Researcher: The starting design is a 65-residue minibinder: MEAIRRLIELLESNRDVQAEHFYKSVAKKVREGGGDDSEELEILRIIYDIVMEFKRFLRELRRRR

Its target is the immunity protein Imm1 from Variovorax: MIDVTLNGELRAVASPQALRTALARFDADLPHYELWLCVPDGPSLCMLRSGPDAWLMHLRHPGDPGFTSEGDTARDGVAHYTLSNGQVDEYPLAWCIGLPRCHDAVVHFFASAGGRFDGVAWRES

In silico complex, binder last:
């Protein structure tokens, strides 16, 4: 079973289709969010979103240096993200990919029980 | 000691979202494991809290400059 948490709150998600519907609602209802999908004792995926900007981090285990999404490397600067603990953090715009591709990666992770989606260019940290 | 070093590395890399996730995962395992690492968990909590408050302070200073 995959734990899905939105801004630190556990969400019941029964299927990949339910997850895709939920993602559309999260984007419509919230200006920003931190989403985690966690396989117990396994990999985790984070989608961090601020408005139109979002990026992904895939961890093979909690202490993993991990993989981050690689977006448009010509984008300079950062976007600001409000984390689930209320802190504001900054991450490169170059990591951001389009929201539809983020959704695809999140749904893939859920459906494959922890798989890293091939449609994203991942950079090992 | 490994968990403390890893948390510090994550905090230095300015990946606070990952650092918090790591801290929470360690805390969960200690609670499930019966508390053998309770002193390590308390040290981790102190370090995490101190560094996060310090980062908040630095952000405040940058806004005033």
């Amino acid at each position: 079973m995959i734990d899905v948490t939105l801004n630190g709150e556990l969400r019941a998600v029964a299927s990949p289709q339910a997850l895709r519907t939920a993602l559309a609602r999260f984007d419509a209802d919230l200006p920003h969010y931190e989403l985690w999908l966690c396989v117990p004792d396994g990999p985790s995926l984070c989608m961090l979103r601020s408005g139109p900007d979002a990026w992904l981090m895939h961890l093979r285990h909690p202490g993993d240096p991990g993989f981050t999404s690689e977006g448009d490397t010509a984008r300079d600067g950062v976007a600001h993200y409000t984390l689930s603990n209320g802190q504001v953090d900054e991450y490169p715009l170059a990591w951001c990919i389009g929201l539809p591709r983020c959704h695809d990666a999140v749904v893939h992770f859920f459906a494959s029980a922890g798989g890293r989606f091939d449609g994203v260019a991942w950079r090992e940290s | 000691m490994e968990a403390i070093r890893r948390l510090i590395e994550l905090l230095e890399s300015n990946r606070d979202v990952q650092a918090e996730h790591f801290y929470k995962s360690v805390a969960k395992k200690v609670r499930e494991g019966g508390g053998d690492d309770s002193e390590e968990l308390e040290i981790l909590r102190i370090i995490y809290d101190i560094v996060m408050e310090f980062k908040r302070f630095l952000r405040e200073l940058r806004r005033r400059r």

How does the binder sit?

Modeller: All structures and binding outcomes here are computed predictions, not measurements. The binder's second helix lies against target strands and loops, with Val17 on the target's Glu34, Trp36 and Leu83, Gln18 on its Met57 and Leu59, and His21 on its Trp36. The preceding loop and the other helices add mostly polar contacts.

Researcher: Could the binder substitutions Arg15→Phe, Val17→Ile and His21→Met together weaken the interaction?

Modeller: Yes, the predicted weakening is large. Originally, loop residue Arg15 hydrogen-bonds to the target's Ser125 and Pro65 backbone, and His21 to its Ser44. Losing those bonds may matter, but the mutant has no reliable pose.

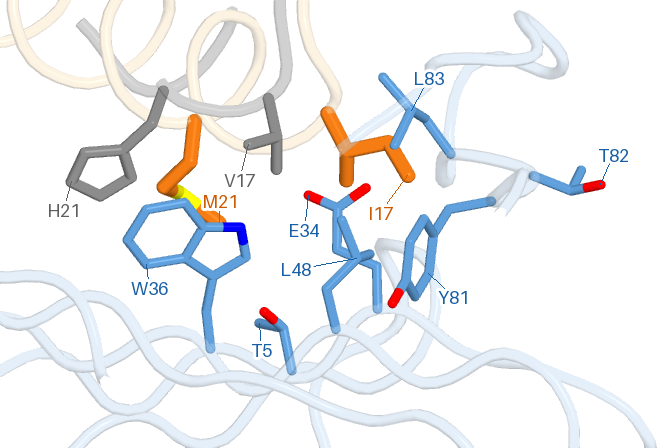
Val17→Ile and His21→Met laid onto the earlier pose near target Glu34, Trp36 and Leu83, with old side chains gray, new ones orange and target residues blue. Only one of the repeated predictions is pictured each time, with dashes for its possible hydrogen bonds; the description keeps to bonds found in a majority of the models.

Researcher: What follows from Arg15→Gln, Gln18→Ser and Phe22→Trp?

Modeller: Decline, predicted to be steep. This alters Arg15 and Gln18 along with helix 2's Phe22, which rests on target Pro62 and Gly63. The new contacts are uncertain, and no single substitution can be blamed.

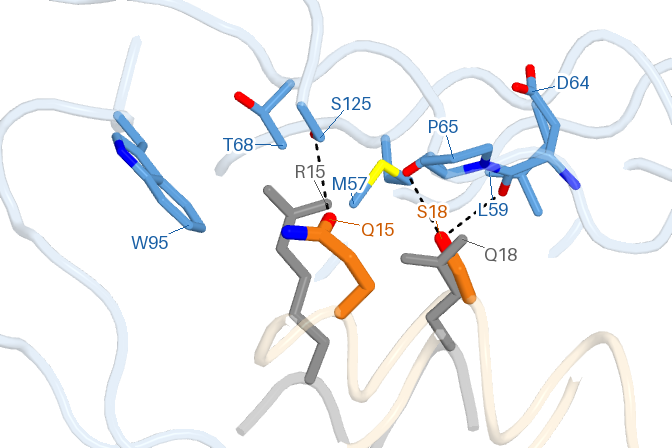
Arg15→Gln and Gln18→Ser near target Met57, Pro65 and Ser125.

Researcher: How does Arg56→His affect the thermodynamic favourability of binding?

Modeller: It is essentially unaffected in the prediction. Either side chain at this helix 3 position only grazes target Gln87. Arg56 stays.

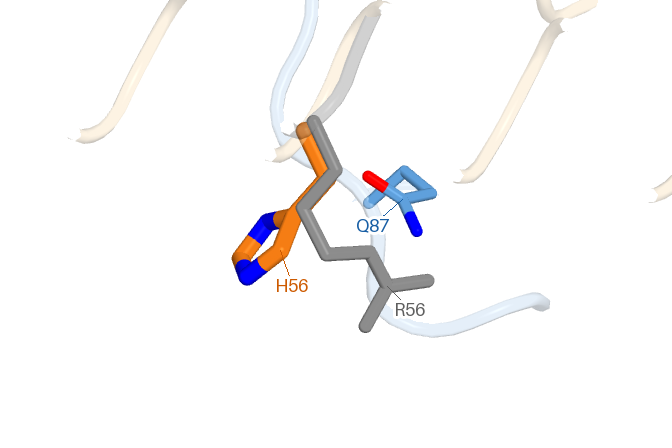
Arg56→His beside target Gln87.

Researcher: Would Asp16→Glu, Glu20→Arg and Arg59→Phe disrupt binding?

Modeller: Yes, predicted binding is weaker. Glu16 keeps the old contacts, and Arg20 gains a salt bridge to target Glu34. In helix 3, however, Phe59 merely rests on target Val88, giving up arginine's hydrogen bonds and its salt bridge to target Asp89. Binder Tyr48 also loses its bond to target Asn85. The losses may outweigh the gains.

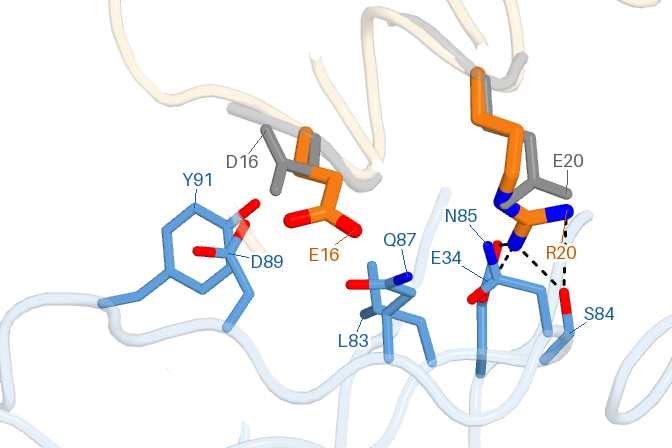
Asp16→Glu and Glu20→Arg near target Glu34, Asn85 and Asp89.

Researcher: Could Arg6→Glu, Asp16→Glu and Gln18→Leu weaken the interaction?

Modeller: Yes, severely, by prediction. Helix 1's Arg6 normally hydrogen-bonds to the target backbone at Gly63, and Gln18 at Asp64. Neither replacement side chain can donate such a bond, which may help explain why the pose becomes uncertain.

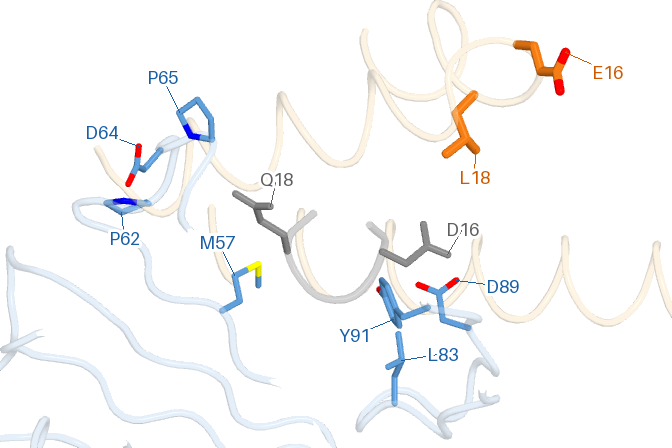
Asp16→Glu and Gln18→Leu laid onto the earlier pose near target Met57, Asp64 and Asp89.

Researcher: What is the consequence of Asn14→Gly?

Modeller: None, to a good approximation, in modelled binding. This loop asparagine only brushes target Asp89 and Tyr91, and glycine makes no lasting contact. Neighbouring contacts rearrange, but the substitution is not kept.

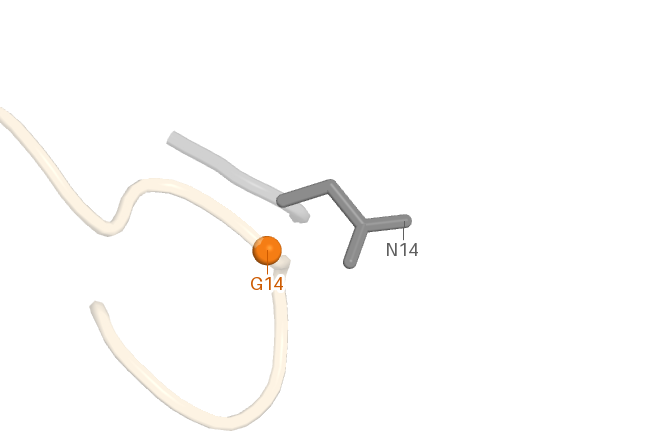
Asn14→Gly, with no target residue close enough to draw.

Researcher: How does binding favourability respond to Arg6→Ile, Gln18→Leu and Phe22→Leu?

Modeller: It is predicted to go down. These aliphatic side chains cannot reproduce the hydrogen bonds or aromatic packing along the target's Pro62 to Asp64 loop. That is a tentative explanation, since the mutant cannot be placed reliably.

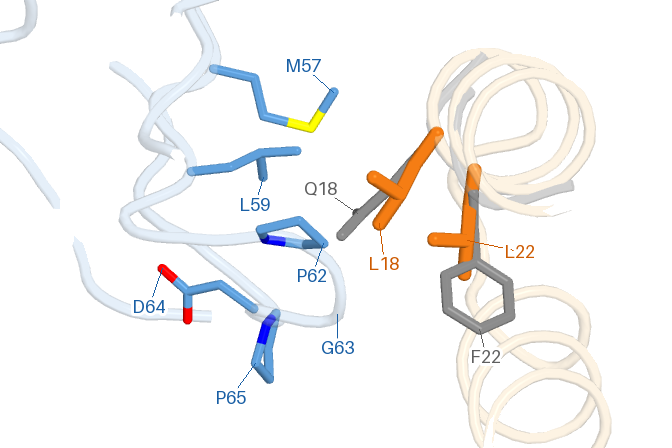
Gln18→Leu and Phe22→Leu near target Met57, Pro62 and Gly63.

Researcher: Would Phe22→Tyr disrupt binding?

Modeller: No, modelled binding looks undisturbed. Tyrosine covers target Pro62 and Gly63 as phenylalanine does, suggesting that the shared ring does the work. Phe22 stays.

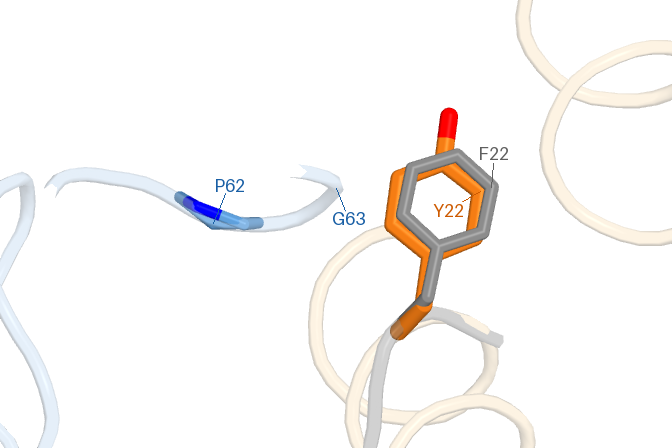
Phe22→Tyr beside target Pro62 and Gly63.

Researcher: Could Glu20→Pro, His21→Asn and Arg56→Ser weaken the interaction?

Modeller: Yes, a large loss is expected. Glu20 normally bonds to target Asn85, and His21 lies against target Trp36. Proline may distort helix 2, and asparagine lacks histidine's ring, though there is no dependable pose to check either idea.

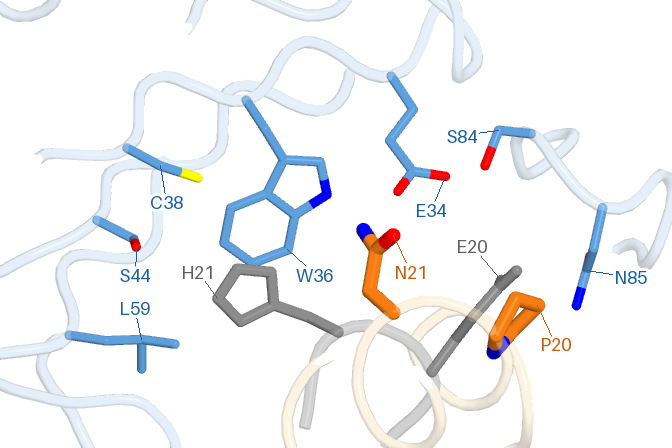
His21→Asn and Glu20→Pro laid onto the earlier pose near target Trp36, Ser44 and Asn85.

Researcher: Give a verdict on the effect of Glu20→Ala, Phe22→Tyr and Ser25→Asn.

Modeller: Negligible, as predicted. Ala20 gives up the hydrogen bond to target Asn85, and Asn25 loses serine's contact with target Pro62, while Tyr22 keeps its packing. Those lost contacts seem dispensable, or are offset as Val17 reaches target Trp55. Nothing carries forward.

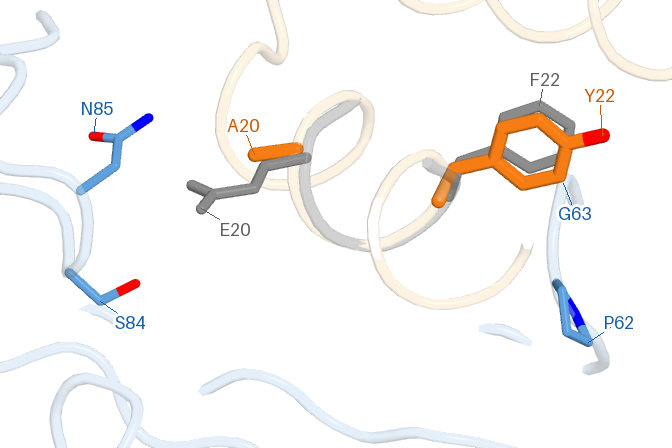
Phe22→Tyr and Glu20→Ala near target Pro62, Gly63 and Asn85.

Researcher: What happens to binding favourability with Arg6→Ala, Arg15→Lys and Val17→Ile?

Modeller: It falls in the prediction. Ala6 loses hold of target Gly63, and Lys15 lacks arginine's bond to the target's Pro65 backbone. Yet Lys15 gains packing against target Met57, Tyr91 and Trp95, and Ile17 against target Cys46 and Tyr91. Extra contacts do not guarantee a better design.

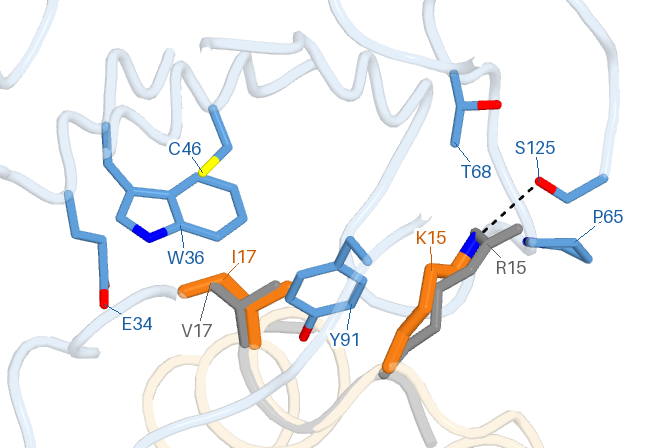
Val17→Ile and Arg15→Lys near target Trp36, Tyr91 and Ser125.

Researcher: Would Arg15→Lys, Glu20→Ala and Tyr48→Arg disrupt binding?

Modeller: Yes, predicted binding is badly disrupted. Glu20 and helix 3's Tyr48 both hydrogen-bond to target Asn85, and they are replaced along with Arg15. With the new pose uncertain, the cause is unresolved. The starting design remains the running best.

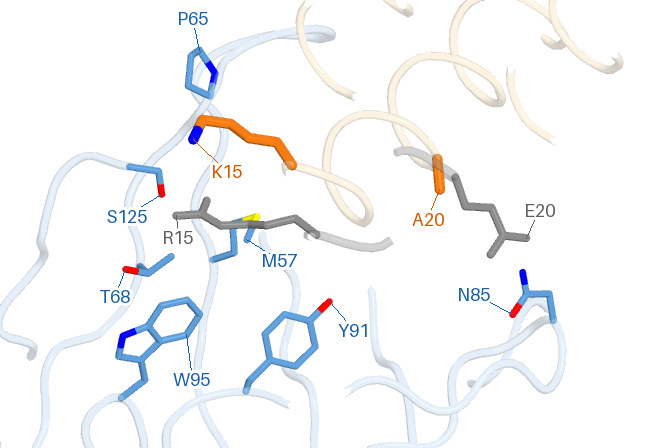
Arg15→Lys and Glu20→Ala near target Pro65, Asn85 and Ser125.

Researcher: Could Val17→Leu weaken the interaction?

Modeller: Unlikely; it is predicted to strengthen it greatly, and this mutant becomes the running best. Valine touches target Glu34, Trp36 and Leu83, whereas leucine meets target Trp36, Leu48 and Met57. Its longer reach probably suits that hydrophobic patch, and leucine generally favours helices more than valine does. Binder Leu10 also settles against target Gly63.

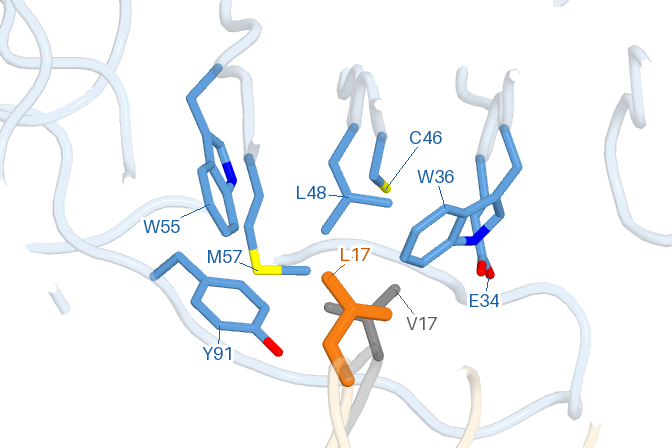
Val17→Leu among target Trp36, Leu48 and Met57.

Researcher: What comes of adding Arg15→Glu, Leu17→Ile and Phe22→Trp?

Modeller: Decline, and a large one in the prediction. In the running best, Arg15 lies on target Pro65 and bonds to the backbone of target Ser125. Reversing its charge, changing the branching at 17 or enlarging the ring at 22 could each hurt, but no trustworthy pose emerges.

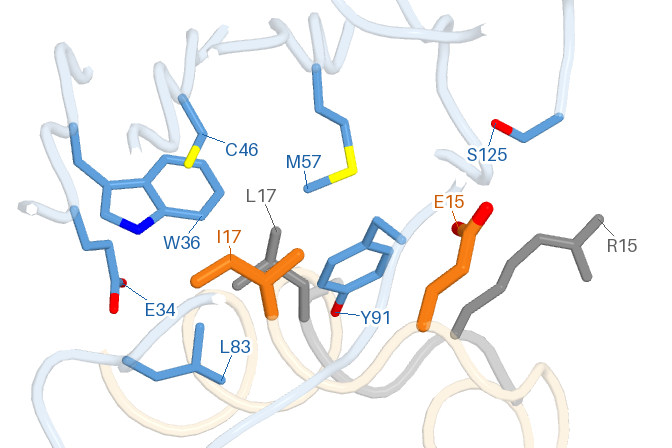
Leu17→Ile and Arg15→Glu near target Trp36, Met57 and Ser125.

Researcher: How does Arg15→Thr alone affect binding favourability?

Modeller: Computed favourability drops sharply. The mutant's placement is uncertain, but threonine is probably too short to reproduce the contacts with target Pro65 and Ser125. This isolates Arg15 as important, and it stays.

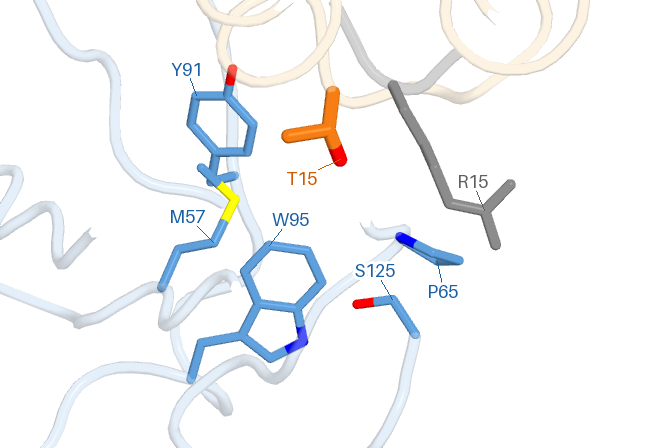
Arg15→Thr near target Pro65 and Ser125.

Researcher: Would Asn14→Gly disrupt binding now that Leu17 is present?

Modeller: No, predicted binding is about the same. Neither residue holds a steady contact with the target. Leu17 trades target Trp36 for Tyr91, among other shifts, and the running best is unchanged.

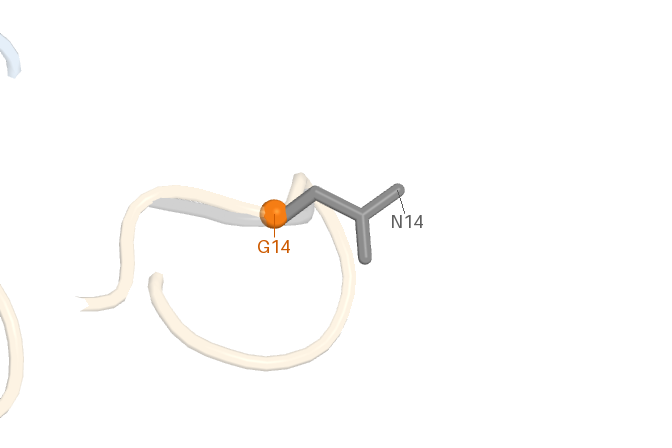
Asn14→Gly, with no target residue within drawing range.

Researcher: Could Gln18→Met weaken the interaction?

Modeller: Yes, the expected weakening is large. Gln18 now sits against target Met57 and Pro65 and hydrogen-bonds to the latter's backbone. Methionine has similar size but no amide, so that bond probably matters, although the mutant's pose is unreliable. Gln18 stays.

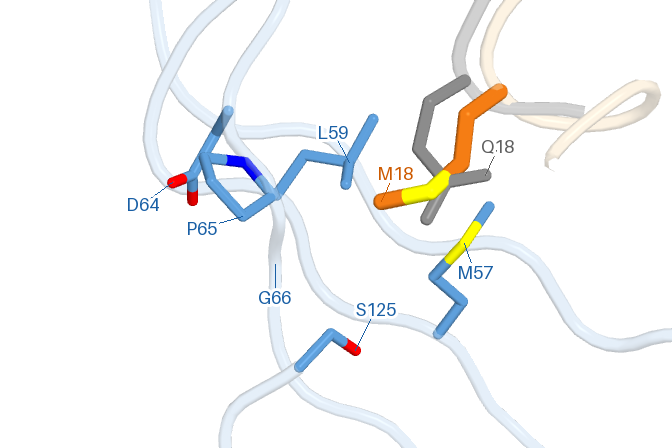
Gln18→Met near target Met57, Asp64 and Pro65.

Researcher: Describe the consequence of Glu20→Arg, Lys24→Glu and Ser25→Arg.

Modeller: Improvement, by prediction, and these helix 2 substitutions all carry forward. Arg20 exchanges glutamate's bond to target Asn85 for a salt bridge with target Glu34. Arg25 keeps serine's contact with target Pro62 and also reaches target Cys38. Lys24 only skims target Ser84, and Glu24 makes no stable contact. Charge pairing and added packing may help, but no substitution earns the credit alone, and Arg20 also appears in an earlier, poorer mutant.

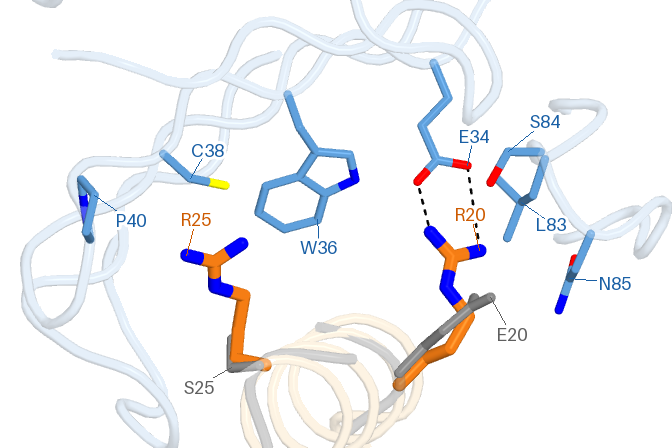
Glu20→Arg and Ser25→Arg near target Glu34, Cys38 and Asn85.

Researcher: Which design is best overall?

Modeller: The one carrying Val17→Leu, Glu20→Arg, Lys24→Glu and Ser25→Arg. It is predicted to bind far better than the start, with a confidently modelled interface: MEAIRRLIELLESNRDLQARHFYERVAKKVREGGGDDSEELEILRIIYDIVMEFKRFLRELRRRR

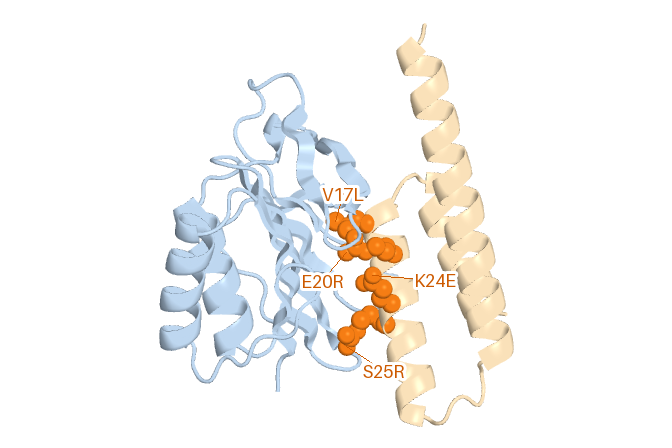
The whole final complex, with the target pale blue, the binder pale orange and side chains that differ from the start as orange spheres.

Researcher: What does this target want from a binder?

Modeller: The predictions favour leucine at binder position 17, against target Trp36 and Met57, flanked by Arg15 and Gln18, whose long polar side chains can hydrogen-bond to the target backbone. They accept phenylalanine or tyrosine at 22, over target Pro62 and Gly63. His21, on target Trp36 and bonded to target Ser44, seems worth keeping, though it changes only alongside other residues. Arg20 facing target Glu34 and Arg25 on target Cys38 and Pro62 are favoured as a set with Glu24.

The predictions argue most directly against threonine at 15 and methionine at 18, and every other mutant altering those positions also fares worse. Isoleucine at 17, proline at 20, tryptophan at 22 and replacements of Arg6 are suspect, but only from combined substitutions. Glycine at 14 and histidine at 56, both at the fringe of the interface, make little predicted difference.